Heavy and light chain mutations at an antibody interface with a biotin/lipoyl-containing protein

The target is a biotin/lipoyl-containing protein from Pseudonocardia, a family whose members typically carry a cofactor on a lysine. The binder is an antibody Fv, made of a heavy and a light variable domain.

Target sequence: MAELVVPRLGVSVTTVTIVEWLAEDGASVLAGDPVLTVATDKTEVEIEAVADGVLRHGAEPESDHPVGAVIGAID

Starting antibody, heavy then light chain: VH: QVQLLESGAVLARPGTSVKISCKASGFTNFTNSIHWVKQRPGQGLEWIGGNINHKGRIMYDPKFQGRVTITADTSTSTVFMELSSLRSEDTAVYYCARLHLGYLLYWGQGTLVTVSS VL: DIQMTQSPSSLSASVGDRVTITCKASQDIEDDLSWYQQKPEKAPKSLIYYADSLEDGVPSRFSGSGSGTDYTLTISSLQPEDFATYYCLQYDSSLYTFGGGTKVEIK

Predicted starting complex, target first:
């Protein structure tokens, strides 16, 4: 029911690259769980689940996405 | 919700070591992004060290390099900080804090370490 | 190592005053700067991240601004609960650095 989006990571970051999912597609997660690693031009950052529920992957590793893009969901 | 619970206050003698803990709860799995912060009585916050993510190496402020070791036990969702060769300047409150998108959002309650003869 | 110079180290103000606190970094930190409030015997509380983004639940009288090396925390109308010590933190590099702190005291 909640969308996972590429969060704002700083004024100079406009896109990120998907590095890896830290939880399986279909896994149960809690709000605050790290679920995805993304890369910027400077570092890697862990994206956290925004809600409790079932994780759905919405992006493949090595793909690029702008800030605000939907990259997954929590049902 | 994310909660960080630190171990209790410690009274230690100069020249010894102390190891304090930070237990994380509110996660289904443990991925360690716990940093440690020192605050001497009446003084400001000093960053000690931590890692960027569960795969990253641990970085230490050069002032603490060689005396501080940060370790983790993922089976118990607990991170430890060990400080060796204690001296009076090490009397402080030690906070653990967890990263959120690169900055320190979640904080433990602090552990007072008192070094006295 | 990135040095953070926070000023002033302390200030006295009255309820309703506008308060401005600054942090200067020794190099461009690309808005990777957060602001914290700390009350006596309490852990720090995050107020602002990415230089200008308010944490959930933080009153709108708090604002952050700046870019590059110069950053500012502003409290537009000081309230009794705002008397505390404030810190900036740069997190642009893998070695994090706090500013020295600003104690805001009642006049």
């Amino acid at each position: 029911m909640a969308e996972l989006v590429v969060p704002r990571l700083g004024v100079s970051v406009t896109t990120v690259t998907i590095v890896e999912w830290l939880a399986e597609d279909g896994a149960s997660v809690l709000a605050g769980d790290p679920v995805l690693t993304v890369a910027t031009d400077k570092t890697e950052v862990e994206i956290e689940a925004v809600a409790d529920g079932v994780l759905r992957h919405g992006a493949e590793p090595e793909s690029d996405h702008p800030v605000g893009a939907v990259i997954g969901a929590i049902d | 919700q994310v909660q960080l619970l630190e171990s209790g206050a410690v009274l230690a003698r100069p020249g010894t070591s102390v190891k304090i803990s930070c237990k994380a709860s509110g996660f289904t799995n443990f991925t360690n992004s716990i940093h440690w912060v020192k605050q001497r009585p009446g003084q400001g916050l000093e960053w000690i060290g931590g890692n960027i993510n569960h795969k990253g190496r641990i970085m230490y402020d050069p002032k603490f390099q060689g005396r501080v070791t940060i370790t983790a036990d993922t089976s118990t969702s607990t991170v430890f900080m060990e400080l060796s060769s204690l001296r009076s300047e090490d009397t402080a409150v030690y906070y653990c804090a967890r990263l959120h998108l690169g900055y320190l959002l979640y904080w433990g309650q602090g552990t007072l370490v008192t070094v006295s003869s | 190592d990135i040095q953070m110079t926070q000023s002033p180290s302390s200030l006295s103000a009255s309820v309703g005053d506008r308060v401005t606190i600054t942090c200067k970094a020794s190099q461009d930190i690309e808005d990777d700067l957060s602001w914290y409030q700390q009350k006596p015997e309490k852990a720090p509380k995050s107020l602002i991240y990415y230089a200008d983004s308010l944490e959930d639940g933080v009153p709108s009288r708090f604002s952050g601004s700046g870019s590059g090396t110069d950053y500012t925390l502003t409290i537009s109308s000081l309230q009794p609960e705002d008397f505390a010590t404030y810190y900036c933190l740069q997190y642009d590099s893998s070695l994090y650095t706090f500013g020295g702190g600003t104690k805001v005291e009642i006049k």

Residues are numbered sequentially along each chain shown. Every structure here is a model, and every statement about binding rests on a computed interface score, not a measurement.

In the starting model, the heavy chain faced an acidic strand of the target (Glu44, Glu46 and Glu48) and a nearby loop containing Asp33 and Pro34. Heavy Arg98, in CDR-H3, formed a salt bridge with target Glu48, while heavy Thr28, in CDR-H1, hydrogen-bonded to target Asp33. The light chain covered the loop from Arg8 to Ser12 and reached target Lys42. Light Tyr50, in CDR-L2, lay against Arg8, Leu9 and Gly10, and light Glu30, in CDR-L1, paired with Lys42. Each candidate below carried two mutations on the running best, so a result belongs to the pair unless other evidence separates them.

1. The first candidate combined heavy Gly26Ala, in CDR-H1, with light Tyr50His, in CDR-L2. It was predicted to bind worse than the starting antibody, which remained the running best. Light Tyr50 had covered target Arg8, Leu9 and Gly10; His50 kept only Arg8, though it gained hydrogen bonds there. Heavy Ala26 made only slight contact, as Gly26 had. Heavy Thr28 and Thr31 also lost their contacts with target Leu30 and Pro34. The smaller, more polar ring at light 50 probably covered less of the loop.

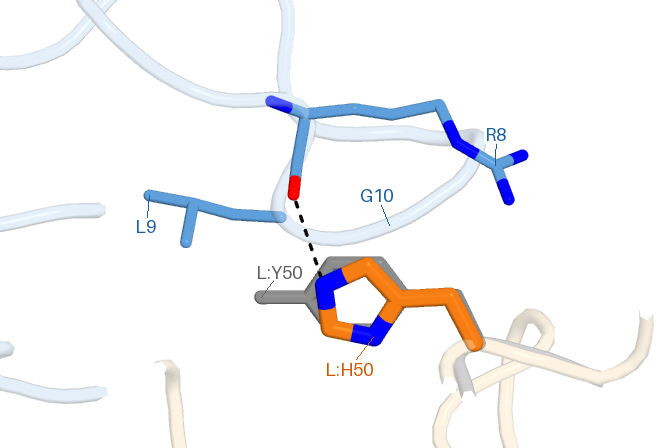
Light Tyr50His beside target Arg8, Leu9 and Gly10, with the old side chain in gray, the new one in orange and the target's residues in blue. The close-ups each come from a single predicted structure, whose polar contacts are dashed; the text goes by what most predictions agree on, which may be fewer bonds.

2. Next came heavy Gly26Ser, in CDR-H1, with heavy Asn53Gln, in CDR-H2. This candidate underperformed in silico, and the running best stayed in place. Gln53 still rested against target Glu46, just as Asn53 had, and Ser26 touched the target only lightly. The whole binder shifted, however, and heavy Lys55 lost its salt bridge with target Glu20. That lost charge pairing may have contributed, but the contacts at the mutated positions do not explain the result.

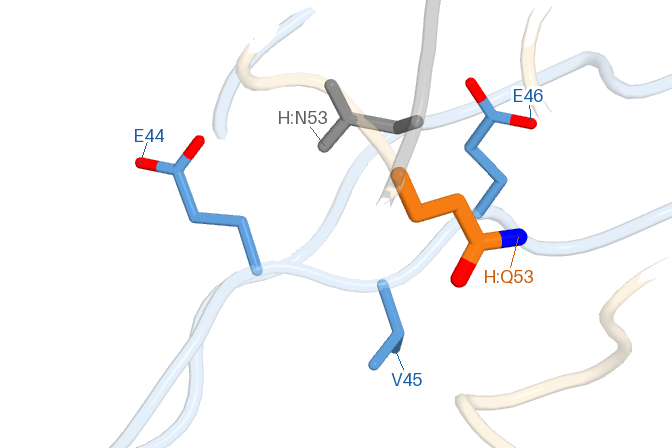
Heavy Asn53Gln beside target Glu44, Val45 and Glu46.

3. Heavy Asn29Gly, in CDR-H1, was paired with heavy Tyr106Pro, at the end of CDR-H3. The pair was predicted to bind worse and was not kept. Both original side chains had made only slight contact, Asn29 near target Leu22, Asp33 and Pro34, and Tyr106 near Glu48; their replacements made no lasting contact. Neighbors changed too: heavy Thr31 left Pro34, Asn53 left Glu46, and His54 lost its hydrogen bond to Glu46. Both mutations removed polar side chains, which may have loosened the fit, although the direct losses were small.

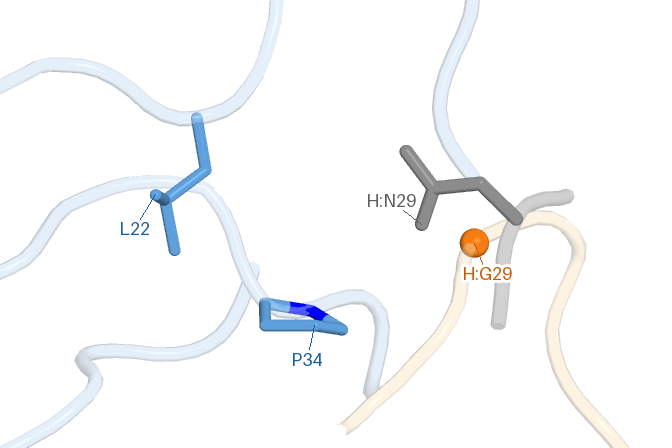
Heavy Asn29Gly beside target Leu22 and Pro34.

4. Two neighbors in CDR-H1 changed together in heavy Phe27Leu/Thr28Trp. In silico, the candidate fell short of the running best, which was retained. Phe27 had packed against target Asp33, whereas Leu27 only grazed it. Thr28 had hydrogen-bonded to Asp33 through both its backbone and its side chain; Trp28 lay against Asp33 and Pro34 without either bond. Heavy Arg98 gained a salt bridge with target Glu46, but this did not offset the deficit. A likely reason is that the large, mostly nonpolar Trp was a poor substitute for a small polar residue beside an acid.

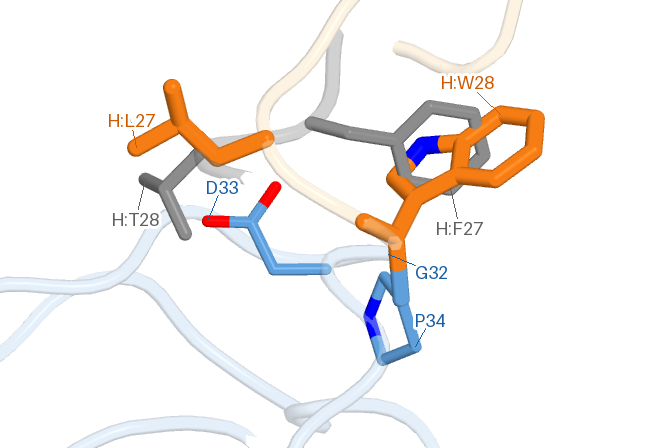
Heavy Phe27Leu/Thr28Trp beside target Gly32, Asp33 and Pro34, with the old binder laid onto the new pose.

5. The same two positions were then tested as heavy Phe27Tyr/Thr28Tyr. This version, too, was predicted to bind worse, and the running best did not change. The model could not settle on a reliable placement, so there are no new contacts to compare with the old ones at target Leu30 and Asp33. Tyr can form hydrogen bonds, but it is much bulkier than Thr, and crowding at heavy 28 is a possible cause. The pairing leaves the share of Phe27Tyr unknown.

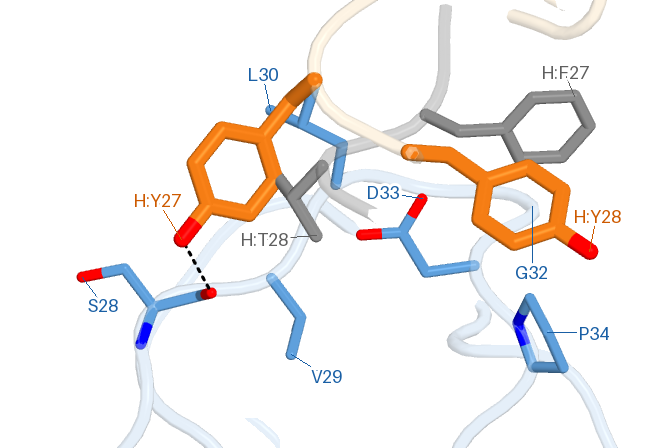
Heavy Phe27Tyr/Thr28Tyr near target Ser28, Val29, Leu30, Gly32, Asp33 and Pro34.

6. Heavy Asn53Leu, in CDR-H2, was joined with heavy Arg98Gln, in CDR-H3. The candidate was predicted to bind far worse, so neither mutation was carried forward. In the running best, Asn53 contacted target Glu46 and Arg98 formed a salt bridge with Glu48. No dependable pose emerged for the mutant, so its contacts cannot be read. Gln is polar but uncharged and cannot replace that salt bridge, which plausibly accounts for part of the large drop.

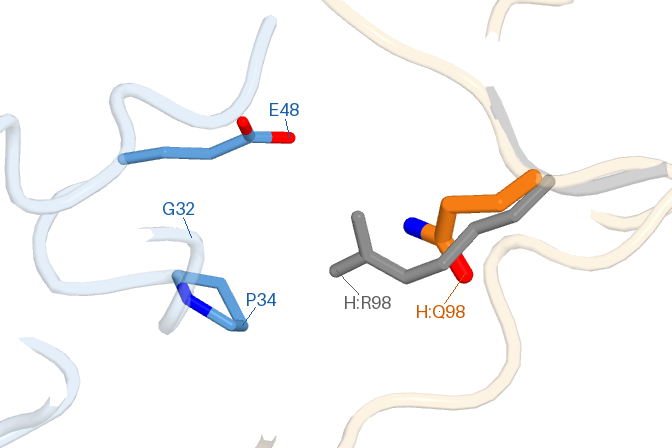
Heavy Arg98Gln beside target Gly32, Pro34 and Glu48.

7. Heavy His100Val, in CDR-H3, and light Tyr50Lys, in CDR-L2, were introduced together. They underperformed by a wide margin in silico, and the running best stood. His100 had hydrogen-bonded to target Glu48, while Tyr50 had covered Arg8, Leu9 and Gly10. Again the model gave no trustworthy placement. Lys50 would bring a positive charge toward target Arg8, also positive, so repulsion is a reasonable suspicion; the loss of His100 could matter as well.

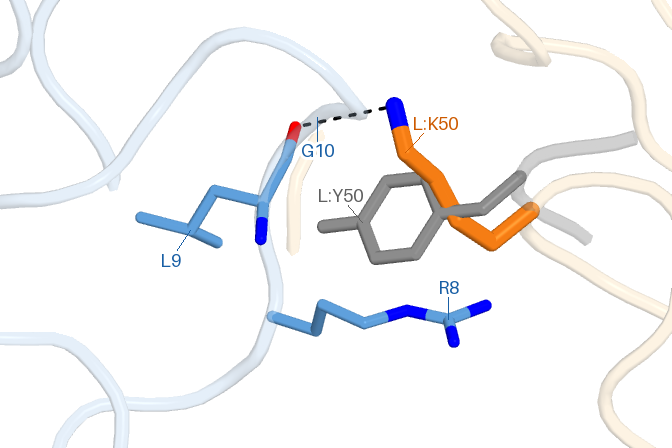
Light Tyr50Lys beside target Arg8, Leu9 and Gly10.

8. This candidate carried heavy Ser33Phe and light Glu30Asp, in CDR-H1 and CDR-L1. It outperformed the running best in silico and replaced it. Ser33 had hardly met target Glu46, while Phe33 packed against it. Light Glu30 had bonded to Ser12 and Lys42; Asp30 kept both partners and added contacts with Gly10 and Val11, including hydrogen bonds to the loop's backbone. Some heavy-chain contacts disappeared, among them the salt bridge between Lys55 and target Glu20. The shorter acid at light 30 appears to have sat closer to the loop while keeping its charge, though Phe33 may share the credit.

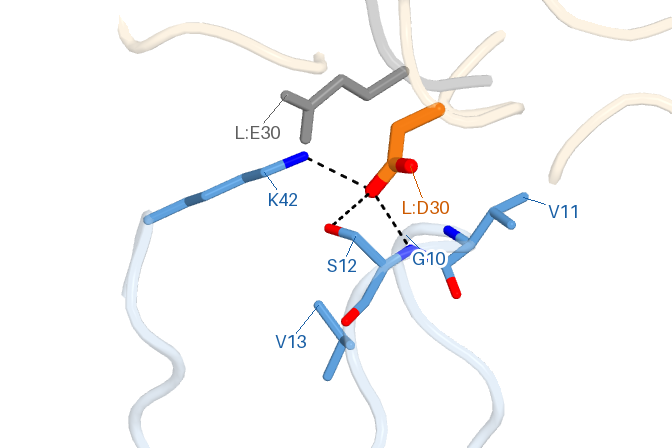
Light Glu30Asp beside target Gly10, Val11, Ser12, Val13 and Lys42.

9. On that new background, heavy Asn29Ala, in CDR-H1, was combined with heavy Asn53Asp, in CDR-H2. The pair was predicted to bind better, and both mutations joined the running best. Ala29 made the same slight contact with target Leu22 and Pro34 as Asn29. Asp53 stayed against target Glu44, as Asn53 had, but now placed two negative charges near each other. Heavy Arg98 exchanged its salt bridge with Glu46 for a hydrogen bond to the backbone of Gly32. Like charges normally repel, so the contacts do not explain this gain.

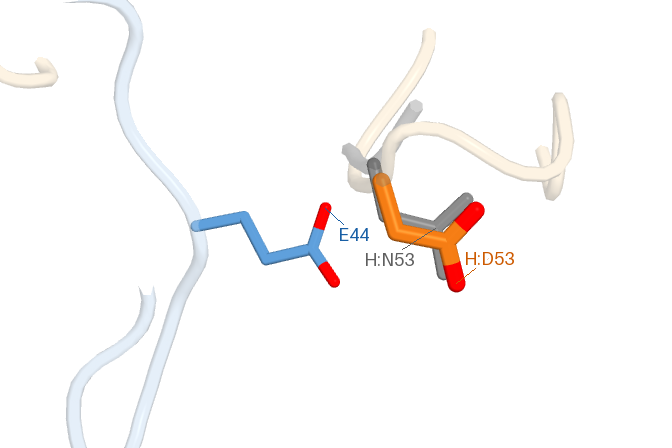
Heavy Asn53Asp beside target Glu44.

10. Heavy Thr28His, in CDR-H1, was tested with light Asp30Val, in CDR-L1. The prediction was far worse, and the running best was kept. Thr28 had touched target Leu30 and hydrogen-bonded to Asp33; His28 held no lasting contact. Light Asp30 had bonded to Val11 and Ser12 and paired with Lys42, but Val30 merely brushed Val11 and Lys42. Val has neither a charge nor a polar group in its side chain, so it could not replace those interactions. How much His28 added to the loss is unclear.

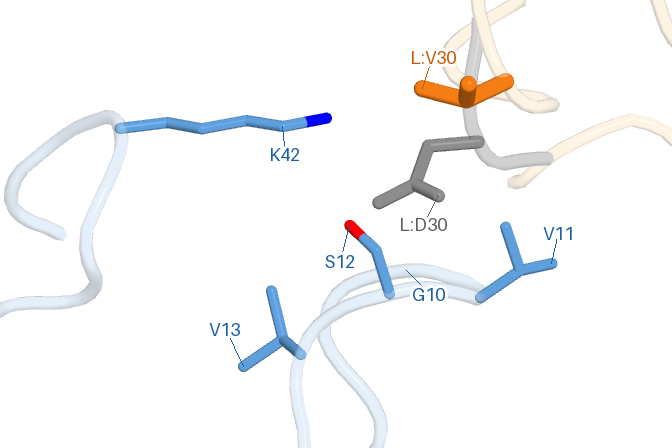
Light Asp30Val beside target Gly10, Val11, Ser12, Val13 and Lys42.

11. Heavy Thr28Arg and His54Tyr altered CDR-H1 and CDR-H2. Together they were predicted to bind far worse, leaving the running best unchanged. Arg28 gave up the contacts with target Leu30 and Asp33 for a hydrogen bond to the backbone of target Ser28. His54 had rested on Val19, Glu20 and Glu44, with hydrogen bonds to Glu44; Tyr54 moved to Leu22 and Glu46. Heavy Arg98 also lost its salt bridge with Glu48 and gained one with Glu46. Both new side chains were larger, which may have forced this rearrangement.

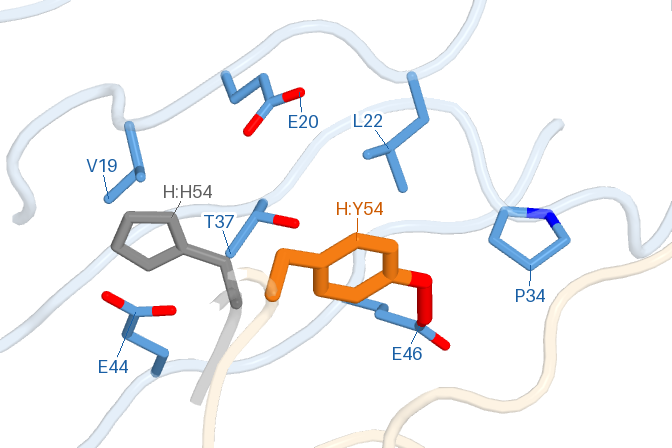
Heavy His54Tyr beside target Val19, Glu20, Leu22, Pro34, Thr37, Glu44 and Glu46.

12. Heavy Phe27Pro, in CDR-H1, was combined with heavy Gly102Asp, in CDR-H3. The candidate underperformed in silico and was set aside. Phe27 had packed against target Pro34, but Pro27 made only a glancing contact with Asp33. Asp102 gained firmer contact with target Val45. Meanwhile, heavy Thr28 lost Leu30 and its backbone hydrogen bond to Asp33, and Thr31 lost its bond to Glu46. Replacing a broad aromatic side chain with a small one probably weakened this edge, although Asp102 cannot be excluded.

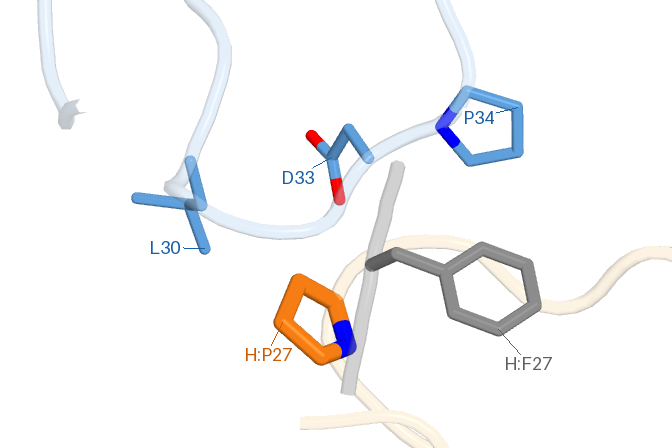
Heavy Phe27Pro beside target Leu30, Asp33 and Pro34.

13. Heavy Gly26Phe, in CDR-H1, accompanied light Tyr50Trp, in CDR-L2. This combination was predicted to bind worse, and the running best held. Trp50 kept target Arg8 and Gly10 and added Leu9, so its own contacts do not account for the decline. Phe26 only skimmed Asp33, while nearby heavy Thr28 lost Leu30 and both kinds of hydrogen bond to Asp33. The bulk of Phe26 may have disturbed its neighbor, but the pair leaves that unproven.

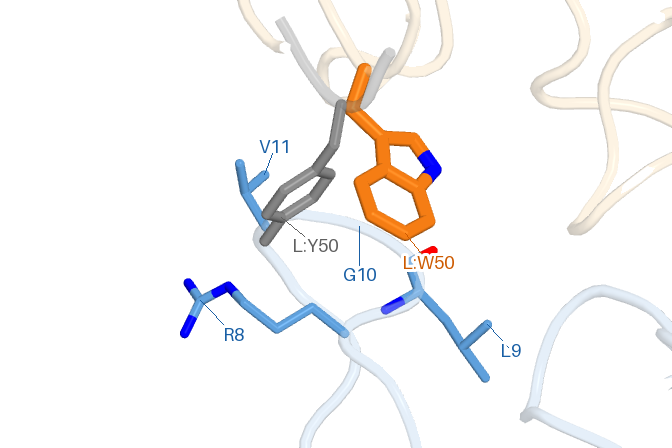
Light Tyr50Trp beside target Arg8, Leu9, Gly10 and Val11.

14. Heavy Arg98Tyr, in CDR-H3, was introduced with light Asp31Val, in CDR-L1. The predicted binding was far worse, and the mutations were dropped. Arg98 had formed a salt bridge with target Glu48 and a hydrogen bond to the backbone of Gly32; light Asp31 had contacted Val11. The mutant had no pose secure enough to interpret. Tyr lacks the positive charge that suited Glu48, a likely contributor here as it was for Gln98, though both tests included a second mutation.

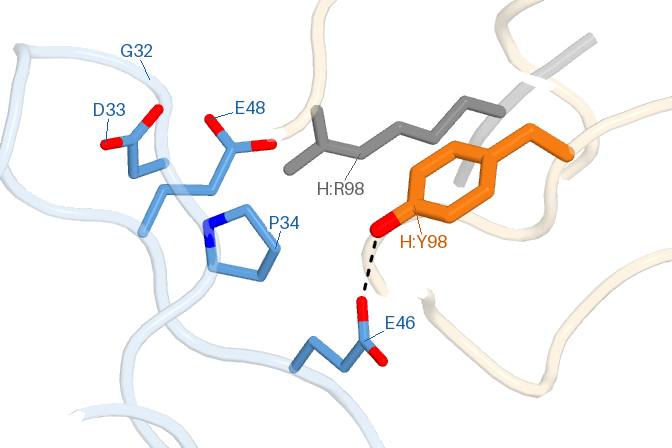
Heavy Arg98Tyr near target Gly32, Asp33, Pro34, Glu46 and Glu48.

15. Heavy Thr31Arg, in CDR-H1, and light Tyr50Val, in CDR-L2, came next. In silico, the candidate was far inferior to the running best, which was retained. Arg31 looked productive locally: it kept target Pro34, added Leu22 and formed a salt bridge with Glu46. Val50 kept Arg8 and added Leu9 but lost Gly10. Elsewhere, heavy Phe33 and Asp53 both came away from Glu44. Val is smaller than Tyr and not aromatic, which may have hurt, but the new salt bridge clearly did not secure a better prediction.

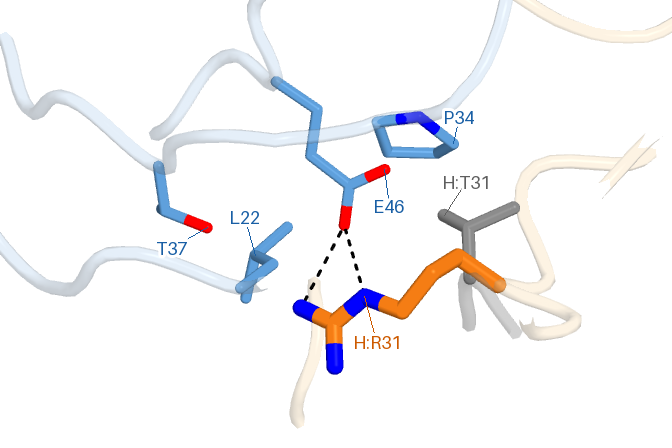
Heavy Thr31Arg beside target Leu22, Pro34, Thr37 and Glu46.

16. Heavy Asn32Arg, in CDR-H1, was paired with heavy His100Lys, in CDR-H3. This candidate was predicted to bind better and became the running best. Arg32 approached target Glu46 only loosely, much as Asn32 had. Lys100 remained against target Glu48, although the hydrogen bond made by His100 was gone. Added positive charge near an acidic strand is a plausible reason for the gain, even though the model showed no new salt bridge, and the two mutations cannot be separated.

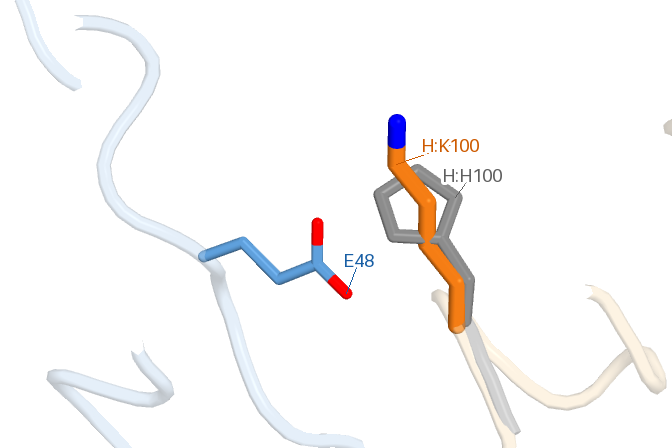
Heavy His100Lys beside target Glu48.

The last candidate was therefore the best overall, and it was predicted to bind far better than the starting antibody. It carried heavy Asn29Ala/Asn32Arg/Ser33Phe/Asn53Asp/His100Lys and light Glu30Asp.

Final antibody, heavy then light chain: VH: QVQLLESGAVLARPGTSVKISCKASGFTAFTRFIHWVKQRPGQGLEWIGGNIDHKGRIMYDPKFQGRVTITADTSTSTVFMELSSLRSEDTAVYYCARLKLGYLLYWGQGTLVTVSS VL: DIQMTQSPSSLSASVGDRVTITCKASQDIDDDLSWYQQKPEKAPKSLIYYADSLEDGVPSRFSGSGSGTDYTLTISSLQPEDFATYYCLQYDSSLYTFGGGTKVEIK

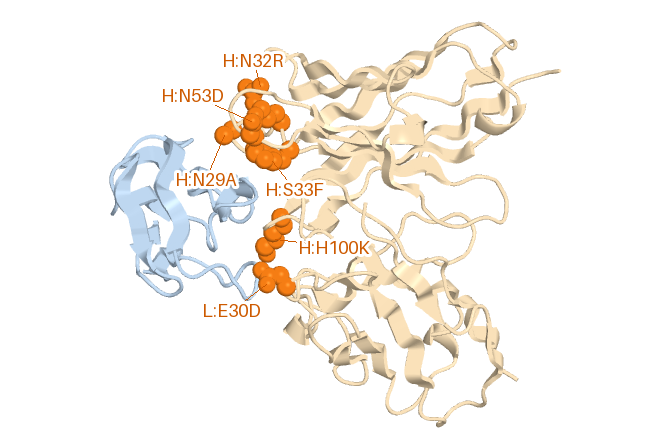
The whole final complex, with the target in pale blue, the binder in pale orange and the side chains that differ from the start as orange spheres.

What this target wants from a binder, as far as the predictions show, is positive charge toward its acidic strand and a close, polar fit around its loops. At heavy 98, they favor Arg, which meets target Glu48; uncharged Gln and Tyr both appeared in far worse candidates. At heavy 100, Lys is favored over His, while Val accompanied a steep loss. More charge is not always better: Arg at heavy 31 gained a salt bridge in a candidate that still fell far behind.

Near target Asp33 and Pro34, the predictions favor Phe at heavy 27 and small, polar Thr at heavy 28. Leu, Tyr and Pro at 27, and Trp, Tyr, His and Arg at 28, all appeared in losing pairs. Gly at heavy 26 also seems best left alone, since Ala, Ser and Phe all came with poorer predictions. Phe at heavy 33 and His at heavy 54 belong to the best design, though neither effect was isolated.

On the light chain, a short acid at position 30 suits the Val11 and Ser12 loop and target Lys42: Asp arrived with a gain, and Val with a large loss. Tyr at light 50 is the safest choice over Arg8, Leu9 and Gly10, because His, Lys, Trp and Val all came in weaker candidates. Asp at heavy 53 deserves the most caution: it came with an improvement despite sitting near target Glu44, and the contacts give no reason. Since every mutation was tested in a pair, these preferences are best treated as hypotheses for single-mutation tests and, ultimately, for experiment.